# A minibinder against a NUDIX hydrolase

The binder covers a stretch of exposed strands, with neighbouring loops and helices, on a NUDIX hydrolase from Burkholderiales. This surface mixes hydrophobic side chains with charged ones.

Target sequence: MAIETPQGLLKLISYVGVRRAGRLLIVRYDTPPNPDKPGWWIPAPEAAYGEDPLEVAARELSRLGYDDVMPRVVDVESFPVGERNWHVVVHCLAEVHADPQPGAGIAQWRWCSEAELPEAAEFAHKRWEQALARRLIRFGAA

Starting binder, a helical design of 71 residues: SPFDDDTPEGKERKKRRLQAFEIIVDMARQWPKLSPGAQKLLRILLRIAPGLQGYPPVAEAAERAGIDPDQ

Here is the predicted structure of the unmutated complex.
């Protein structure tokens, strides 16, 4: 649900990087959350009014079968959407040690290393999402 | 990573991060006029957004408004 701010209507979205041994989880939905955005997704739940983006990320992790995993925030970005709307996206990352057990609605899921990531065109959010996936894989790696 | 800042993708990410920071600055500067929901959102963003503590316009605006980002 959008939040009224001086800049206009704002949507807050948590991108939830789920990482296991240097590989990131990407999913395909049976019905994409946005019908104009088919393809591979990093899970990206929208925050409701007053929700903390980390709580949103933790709830998404629970829906994937990870109940005791603590996400952390690794970056924040903003996009204008039309003249009076903004998306603020919070990039979250969680380390996991098992395959997901997703609920209904996820048609496929994969673990991808940087070299295994699909081409940008196959991501729902194209080059931006592929670049985010790459950054999430690399975050904190020495 | 240097490549994140110097590549086309890294430069665009830095730009979008700064856009998020400027939204936060604008909200903080208008703190008394924000709805309760917008105030709660601002407190959350001030607490969680990486690098925001090192962005002087945010720190200055939050201090002027009396906002404690560590609440």
């Amino acid at each position: 649900m959008a939040i009224e701010t001086p800049q206009g209507l704002l949507k807050l979205i948590s991108y939830v990087g789920v990482r296991r041994a240097g590989r990131l989880l990407i999913v395909r939905y049976d019905t994409p959350p946005n019908p104009d955005k088919p393809g591979w997704w990093i899970p990206a739940p929208e925050a409701a009014y007053g929700e903390d983006p980390l709580e949103v990320a933790a709830r998404e992790l629970s829906r994937l079968g990870y109940d005791d995993v603590m996400p952390r925030v690794v970056d924040v970005e903003s996009f204008p959407v039309g003249e009076r709307n903004w998306h603020v996206v919070v990039h979250c990352l969680a380390e996991v040690h098992a395959d997901p057990q997703p609920g209904a609605g996820i048609a496929q899921w994969r673990w991808c290393s940087e070299a295994e990531l699909p081409e940008a065109a196959e991501f729902a959010h194209k080059r931006w999402e592929q670049a985010l996936a790459r950054r999430l894989i690399r975050f904190g790696a020495a | 990573s240097p490549f994140d800042d110097d590549t086309p993708e890294g430069k665009e990410r830095k730009k979008r991060r700064l856009q998020a920071f400027e939204i936060i600055v604008d909200m903080a500067r208008q703190w008394p006029k924000l709805s309760p929901g917008a105030q709660k959102l601002l407190r959350i963003l001030l607490r969680i957004a990486p690098g925001l503590q090192g962005y002087p316009p945010v720190a200055e605006a939050a201090e002027r408004a009396g906002i404690d980002p560590d609440q």

All structures and outcomes here are computer predictions, not measurements. Each trial mutates the best design so far, called the template. Residues belong to the binder unless marked as the target's.

## The target's acidic strand

Trial 1 makes R16E and Q19F in helix 2. R16 forms a salt bridge with target E77, lies against target F79 and shares a backbone hydrogen bond with target S78. Q19 grazes target S78, P80 and W86. Do these mutations damage the interface?

Result: Yes, predicted binding suffers badly, and the binder cannot be placed reliably. Repulsion between E16 and target E77 is plausible, though Q19F may contribute.

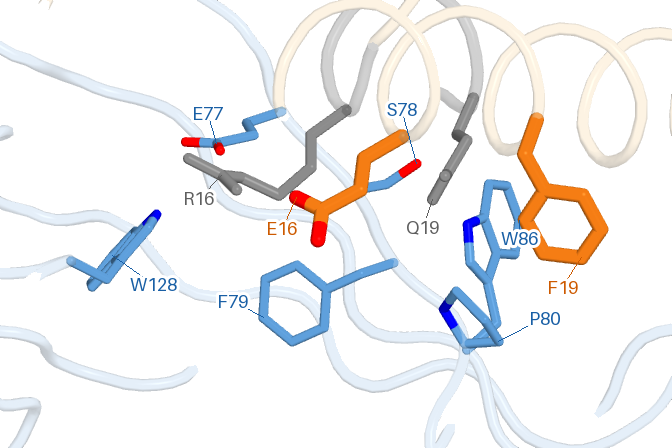
R16E and Q19F near target E77, S78, F79 and W86, with old side chains gray, new ones orange and target residues blue. Here and below, any dashes link polar atoms that lie close in one sampled model; the text goes by what most predictions agree on, which may be fewer bonds.

Trial 2 combines R16F, which removes the charge facing target E77, with I48T in helix 3, where isoleucine rests on target P53, V73 and V90. Is this a gain or a loss?

Result: A predicted loss, with the binding geometry left uncertain. Giving up either a salt bridge or hydrophobic bulk could explain it.

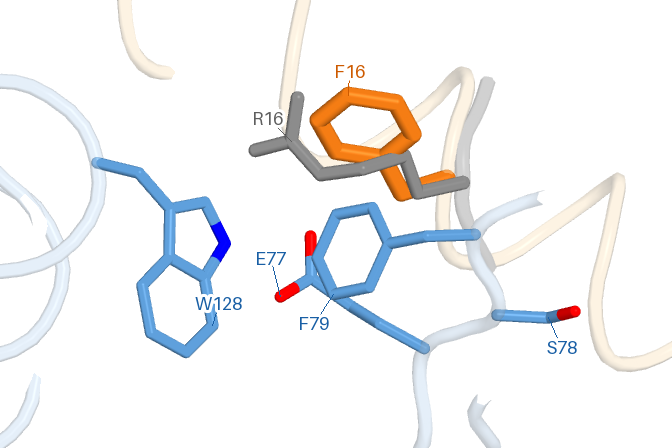
R16F beside target E77, S78, F79 and W128.

Trial 3 shortens the same arginine with R16V and adds Q30H, where glutamine touches target P6. Is the pair neutral for binding?

Result: No, it is predicted to be strongly detrimental. No dependable pose emerges. Valine cannot pair with target E77 and suits helices poorly, but its effect is not separated from histidine's.

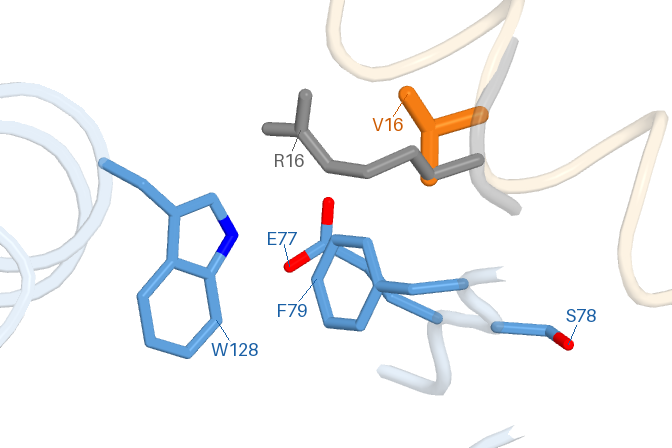
R16V beside target E77, S78, F79 and W128.

## Helix 3 and the binder's edges

Trial 4 makes L45Q alone, replacing a helix 3 leucine that only brushes target L12 and V88. What is the binding outcome?

Result: A predicted reduction, with no clear placement of the binder. Such light contacts hardly explain it; leucine may support the binder's fold or occupy a space too greasy for an amide.

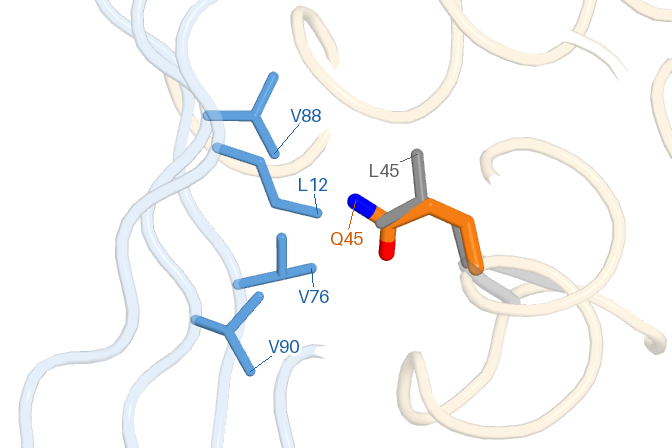
L45Q near target L12, V76, V88 and V90.

Trial 5 pairs Q19H with L45Y. Both original residues skim the surface, Q19 around target S78 and L45 around target V88. Is the exchange worth making?

Result: Probably not; binding is predicted to fall, and the pose is unresolved. Tyrosine may be too large or polar for leucine's place, although histidine could also matter.

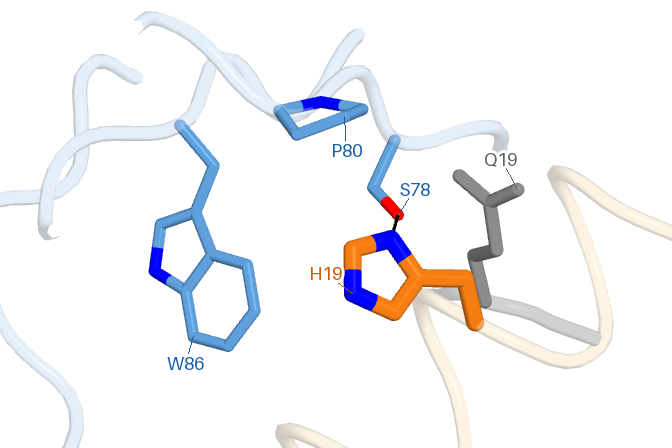
Q19H near target S78, P80 and W86.

Trial 6 introduces F3L in helix 1, where phenylalanine leans on target R138, and L45E at the leucine near target L12 and V88. Does this variant bind more tightly than the template?

Result: No; modelled binding is far weaker, without a trustworthy pose. A charge in hydrophobic surroundings is a likely cost, consistent with the other polar replacements of L45.

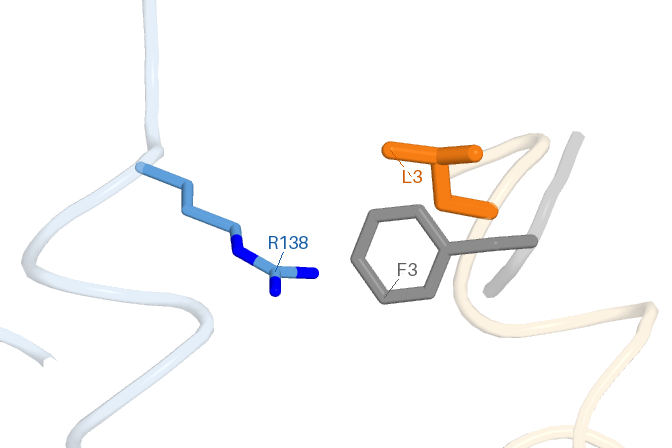
F3L beside target R138.

Trial 7 again makes F3L opposite target R138, now with G54E at a loop glycine that has no lasting target contact. Does this damage the interface?

Result: No, it is predicted to benefit binding, and both mutations enter the template. L3 still meets target R138, E54 finds no stable partner, and A20 loses contact with target V76. These contacts do not explain the gain, and neither mutation can claim it alone.

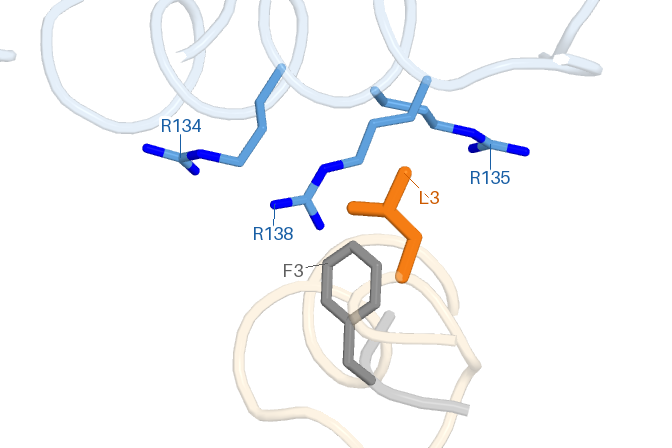
F3L near target R134, R135 and R138.

## Along helix 2

Trial 8 makes R16G, removing the side chain that reaches target E77 and F79, and Q19L, at the glutamine skirting target S78. Would that be a gain or a loss?

Result: A computed loss. G16 keeps the backbone hydrogen bond to target S78, and L19 settles against that serine. R13 switches its salt bridge from target D75 to target E77, while D4 comes near the like-charged target D75. The backbone bond apparently cannot stand in for the whole arginine, and glycine may also loosen the helix.

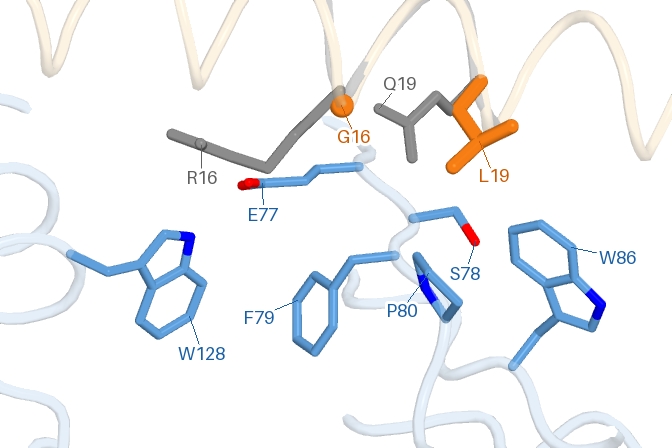
R16G and Q19L near target E77, S78, F79 and W86.

Trial 9 brings E9I and M27S. Far apart along helix 2, E9 touches target A131 and M27 covers target T5. Is this a neutral change?

Result: No, it is expected to be very detrimental, and the binder's position becomes uncertain. Serine lacks methionine's reach and isoleucine removes a charge; either might be responsible.

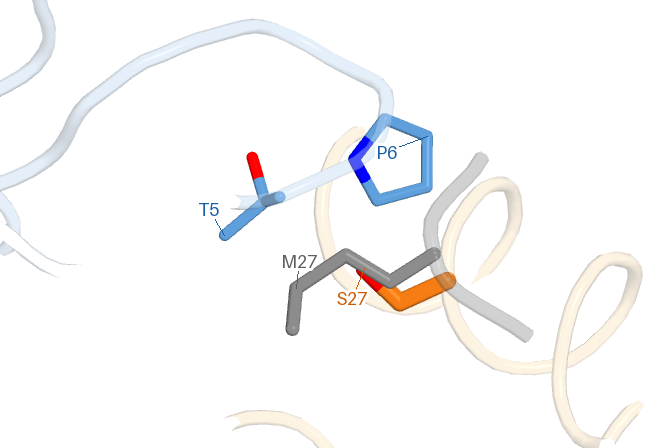
M27S beside target T5 and P6.

Trial 10 makes R16F opposite target E77 and F79, together with I23V, where isoleucine meets target Q7 and W86. What happens to binding?

Result: A predicted reduction. F16 lies against target E77, F79 and W128 and retains the backbone bond, but cannot form the salt bridge. V23 keeps target W86 while losing target Q7, and R13 loses its bridge to target D75. Aromatic packing seems insufficient to repay these losses.

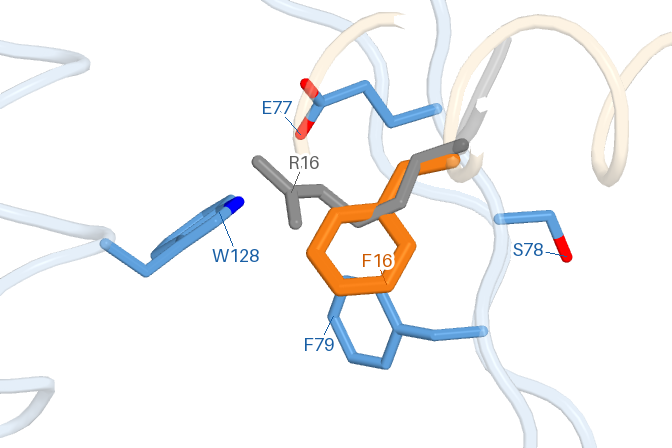
R16F among target E77, S78, F79 and W128.

## The target's loops and hydrophobic patch

Trial 11 couples R17V with G37L. R17 forms a salt bridge with target D75 while sitting near the positive target R135; G37, in helix 3, hydrogen-bonds through its backbone to target Y49. Is this pair worthwhile?

Result: Probably not; binding is predicted to drop sharply, and no reliable complex is obtained. Valine forfeits the charge pairing, and leucine may crowd a close approach that glycine permits.

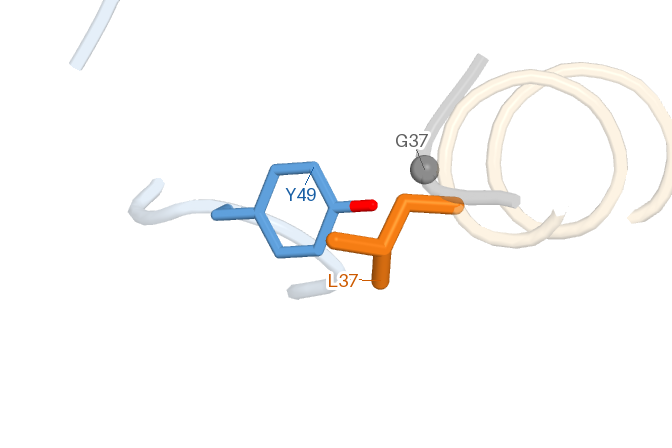
G37L near target Y49, with the variant laid onto the earlier design's pose.

Trial 12 makes L41A and I48T in helix 3. L41 sits against target I3 and L12, and I48 against target P53, V73 and V90. Does the variant bind more tightly?

Result: No; predicted binding is weaker. A41 merely grazes target I3, T48 retains only target V73, and I23 and D26 lose interactions with target Q7. The smaller side chains probably leave the hydrophobic patch poorly covered.

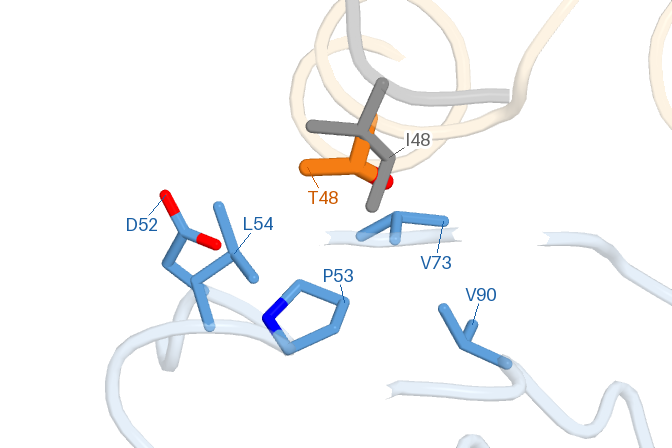
I48T near target D52, P53, L54, V73 and V90.

Trial 13 makes only I23L, moving the branch point of a helix 2 side chain that contacts target Q7 and W86. Does that harm the interface?

Result: No, binding is expected to benefit, and I23L joins the template. L23 keeps those partners and also reaches target L10. Q19 now hydrogen-bonds to the backbone of target S78, and A20 regains target V76. Since leucine and isoleucine are the same size, shape probably lets the helix seat better.

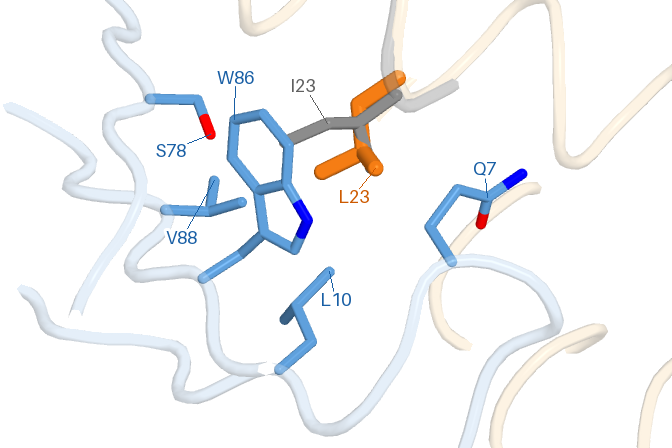
I23L among target Q7, L10, S78, W86 and V88.

Trial 14 combines W31Y in helix 2 with P50K in helix 3. W31 has no persistent target contact, while P50 rests on target V73 and D75. Is this a gain or a loss?

Result: A predicted gain, and both mutations are carried forward. Neither new residue steadily touches the target. Instead, F21 gains target V76, L52 gains target V74, and I48 trades target V73 for target V90, although L23 leaves target W86. Removing proline may let helix 3 settle differently, but W31Y could share the credit.

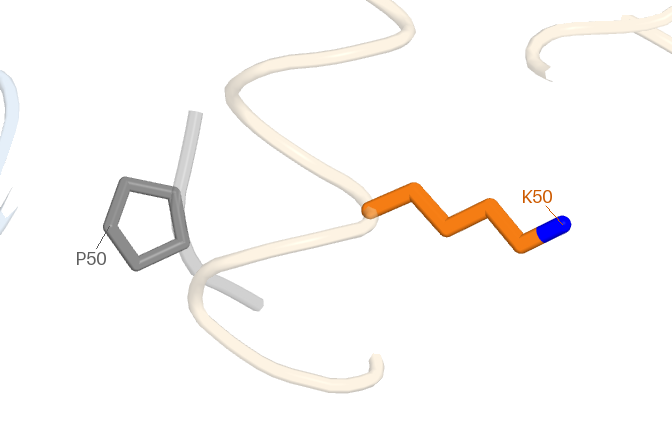
P50K, with the old binder laid onto the new pose and no target residue close enough to draw.

## The rim and the binder's loops

Trial 15 makes T7S, removing a methyl group from a loop residue without a regular target partner. Is it neutral for binding?

Result: Yes, about neutral in the prediction, so the template stays. I48 recovers target V73, but S7 remains unengaged, which probably explains the indifference.

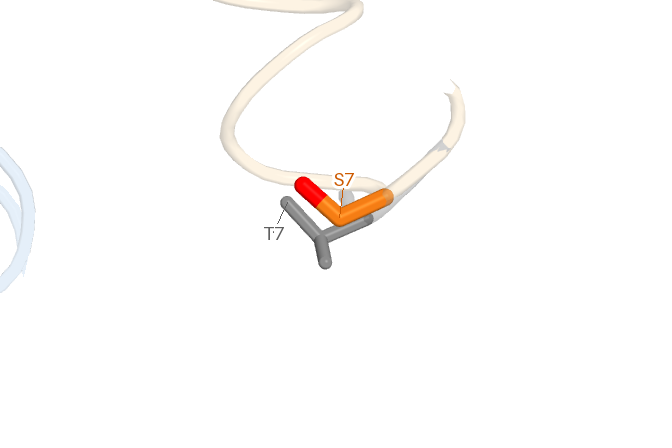
T7S, with no target residue close enough to draw.

Trial 16 makes K40R in helix 3, where lysine touches target G50 and hydrogen-bonds to its backbone. What is the effect on binding?

Result: No meaningful shift is predicted, and K40 is retained. R40 touches target G50 without the hydrogen bond, suggesting that this bond contributes little or that arginine compensates for it.

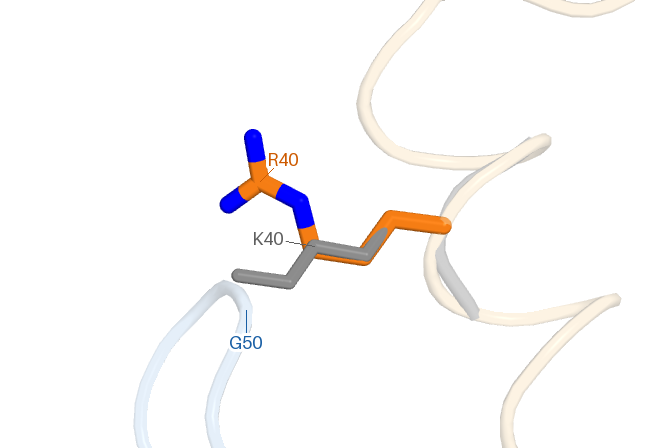
K40R beside target G50.

Trial 17 makes D70N, neutralizing a loop residue near the binder's C-terminus that has no sustained target contact. Is it worth adopting?

Result: Not for binding; essentially no change is expected, and the template stands. N70 also stays out of the interface, so this charge appears unimportant.

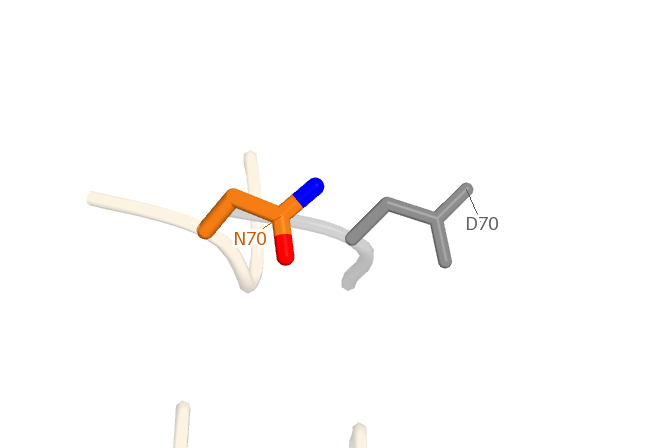
D70N, with the old binder laid onto the new pose and no target residue near enough to show.

## The whole interface

The best design carries F3L, I23L, W31Y, P50K and G54E. Its interface is modelled confidently, and its predicted binding is far better than that of the starting binder.

Final sequence: SPLDDDTPEGKERKKRRLQAFELIVDMARQYPKLSPGAQKLLRILLRIAKGLQEYPPVAEAAERAGIDPDQ

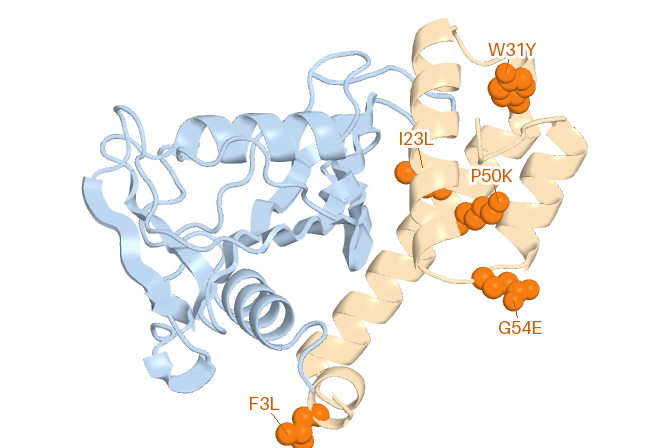
The final complex, with the target pale blue, the binder pale orange and side chains that differ from the start as orange spheres.

What does this target want? Along its acidic strand, the predictions favor positive side chains: R13 and R16 pair with target E77, and R17 with target D75. Small A20 fits against the same strand, while Q19 and the R16 backbone hydrogen-bond to target S78. At position 23, leucine is preferred to isoleucine, reaching target L10 as well as target Q7.

Over the hydrophobic patch, the predictions favor substantial nonpolar side chains: L41 against target I3 and L10, I48 against target P53 and V90, and F21 and L52 around target V76. Leucine is worth keeping at position 45 despite its sparse contacts.

The predictions argue against polar replacements of L45 and against replacing R16, since every such variant fares worse. They also caution against shrinking M27, L41 or I48, removing the charge of E9 or R17, and enlarging G37. Except for L45Q, these warnings rest on paired mutations, so the cost at each position remains an inference.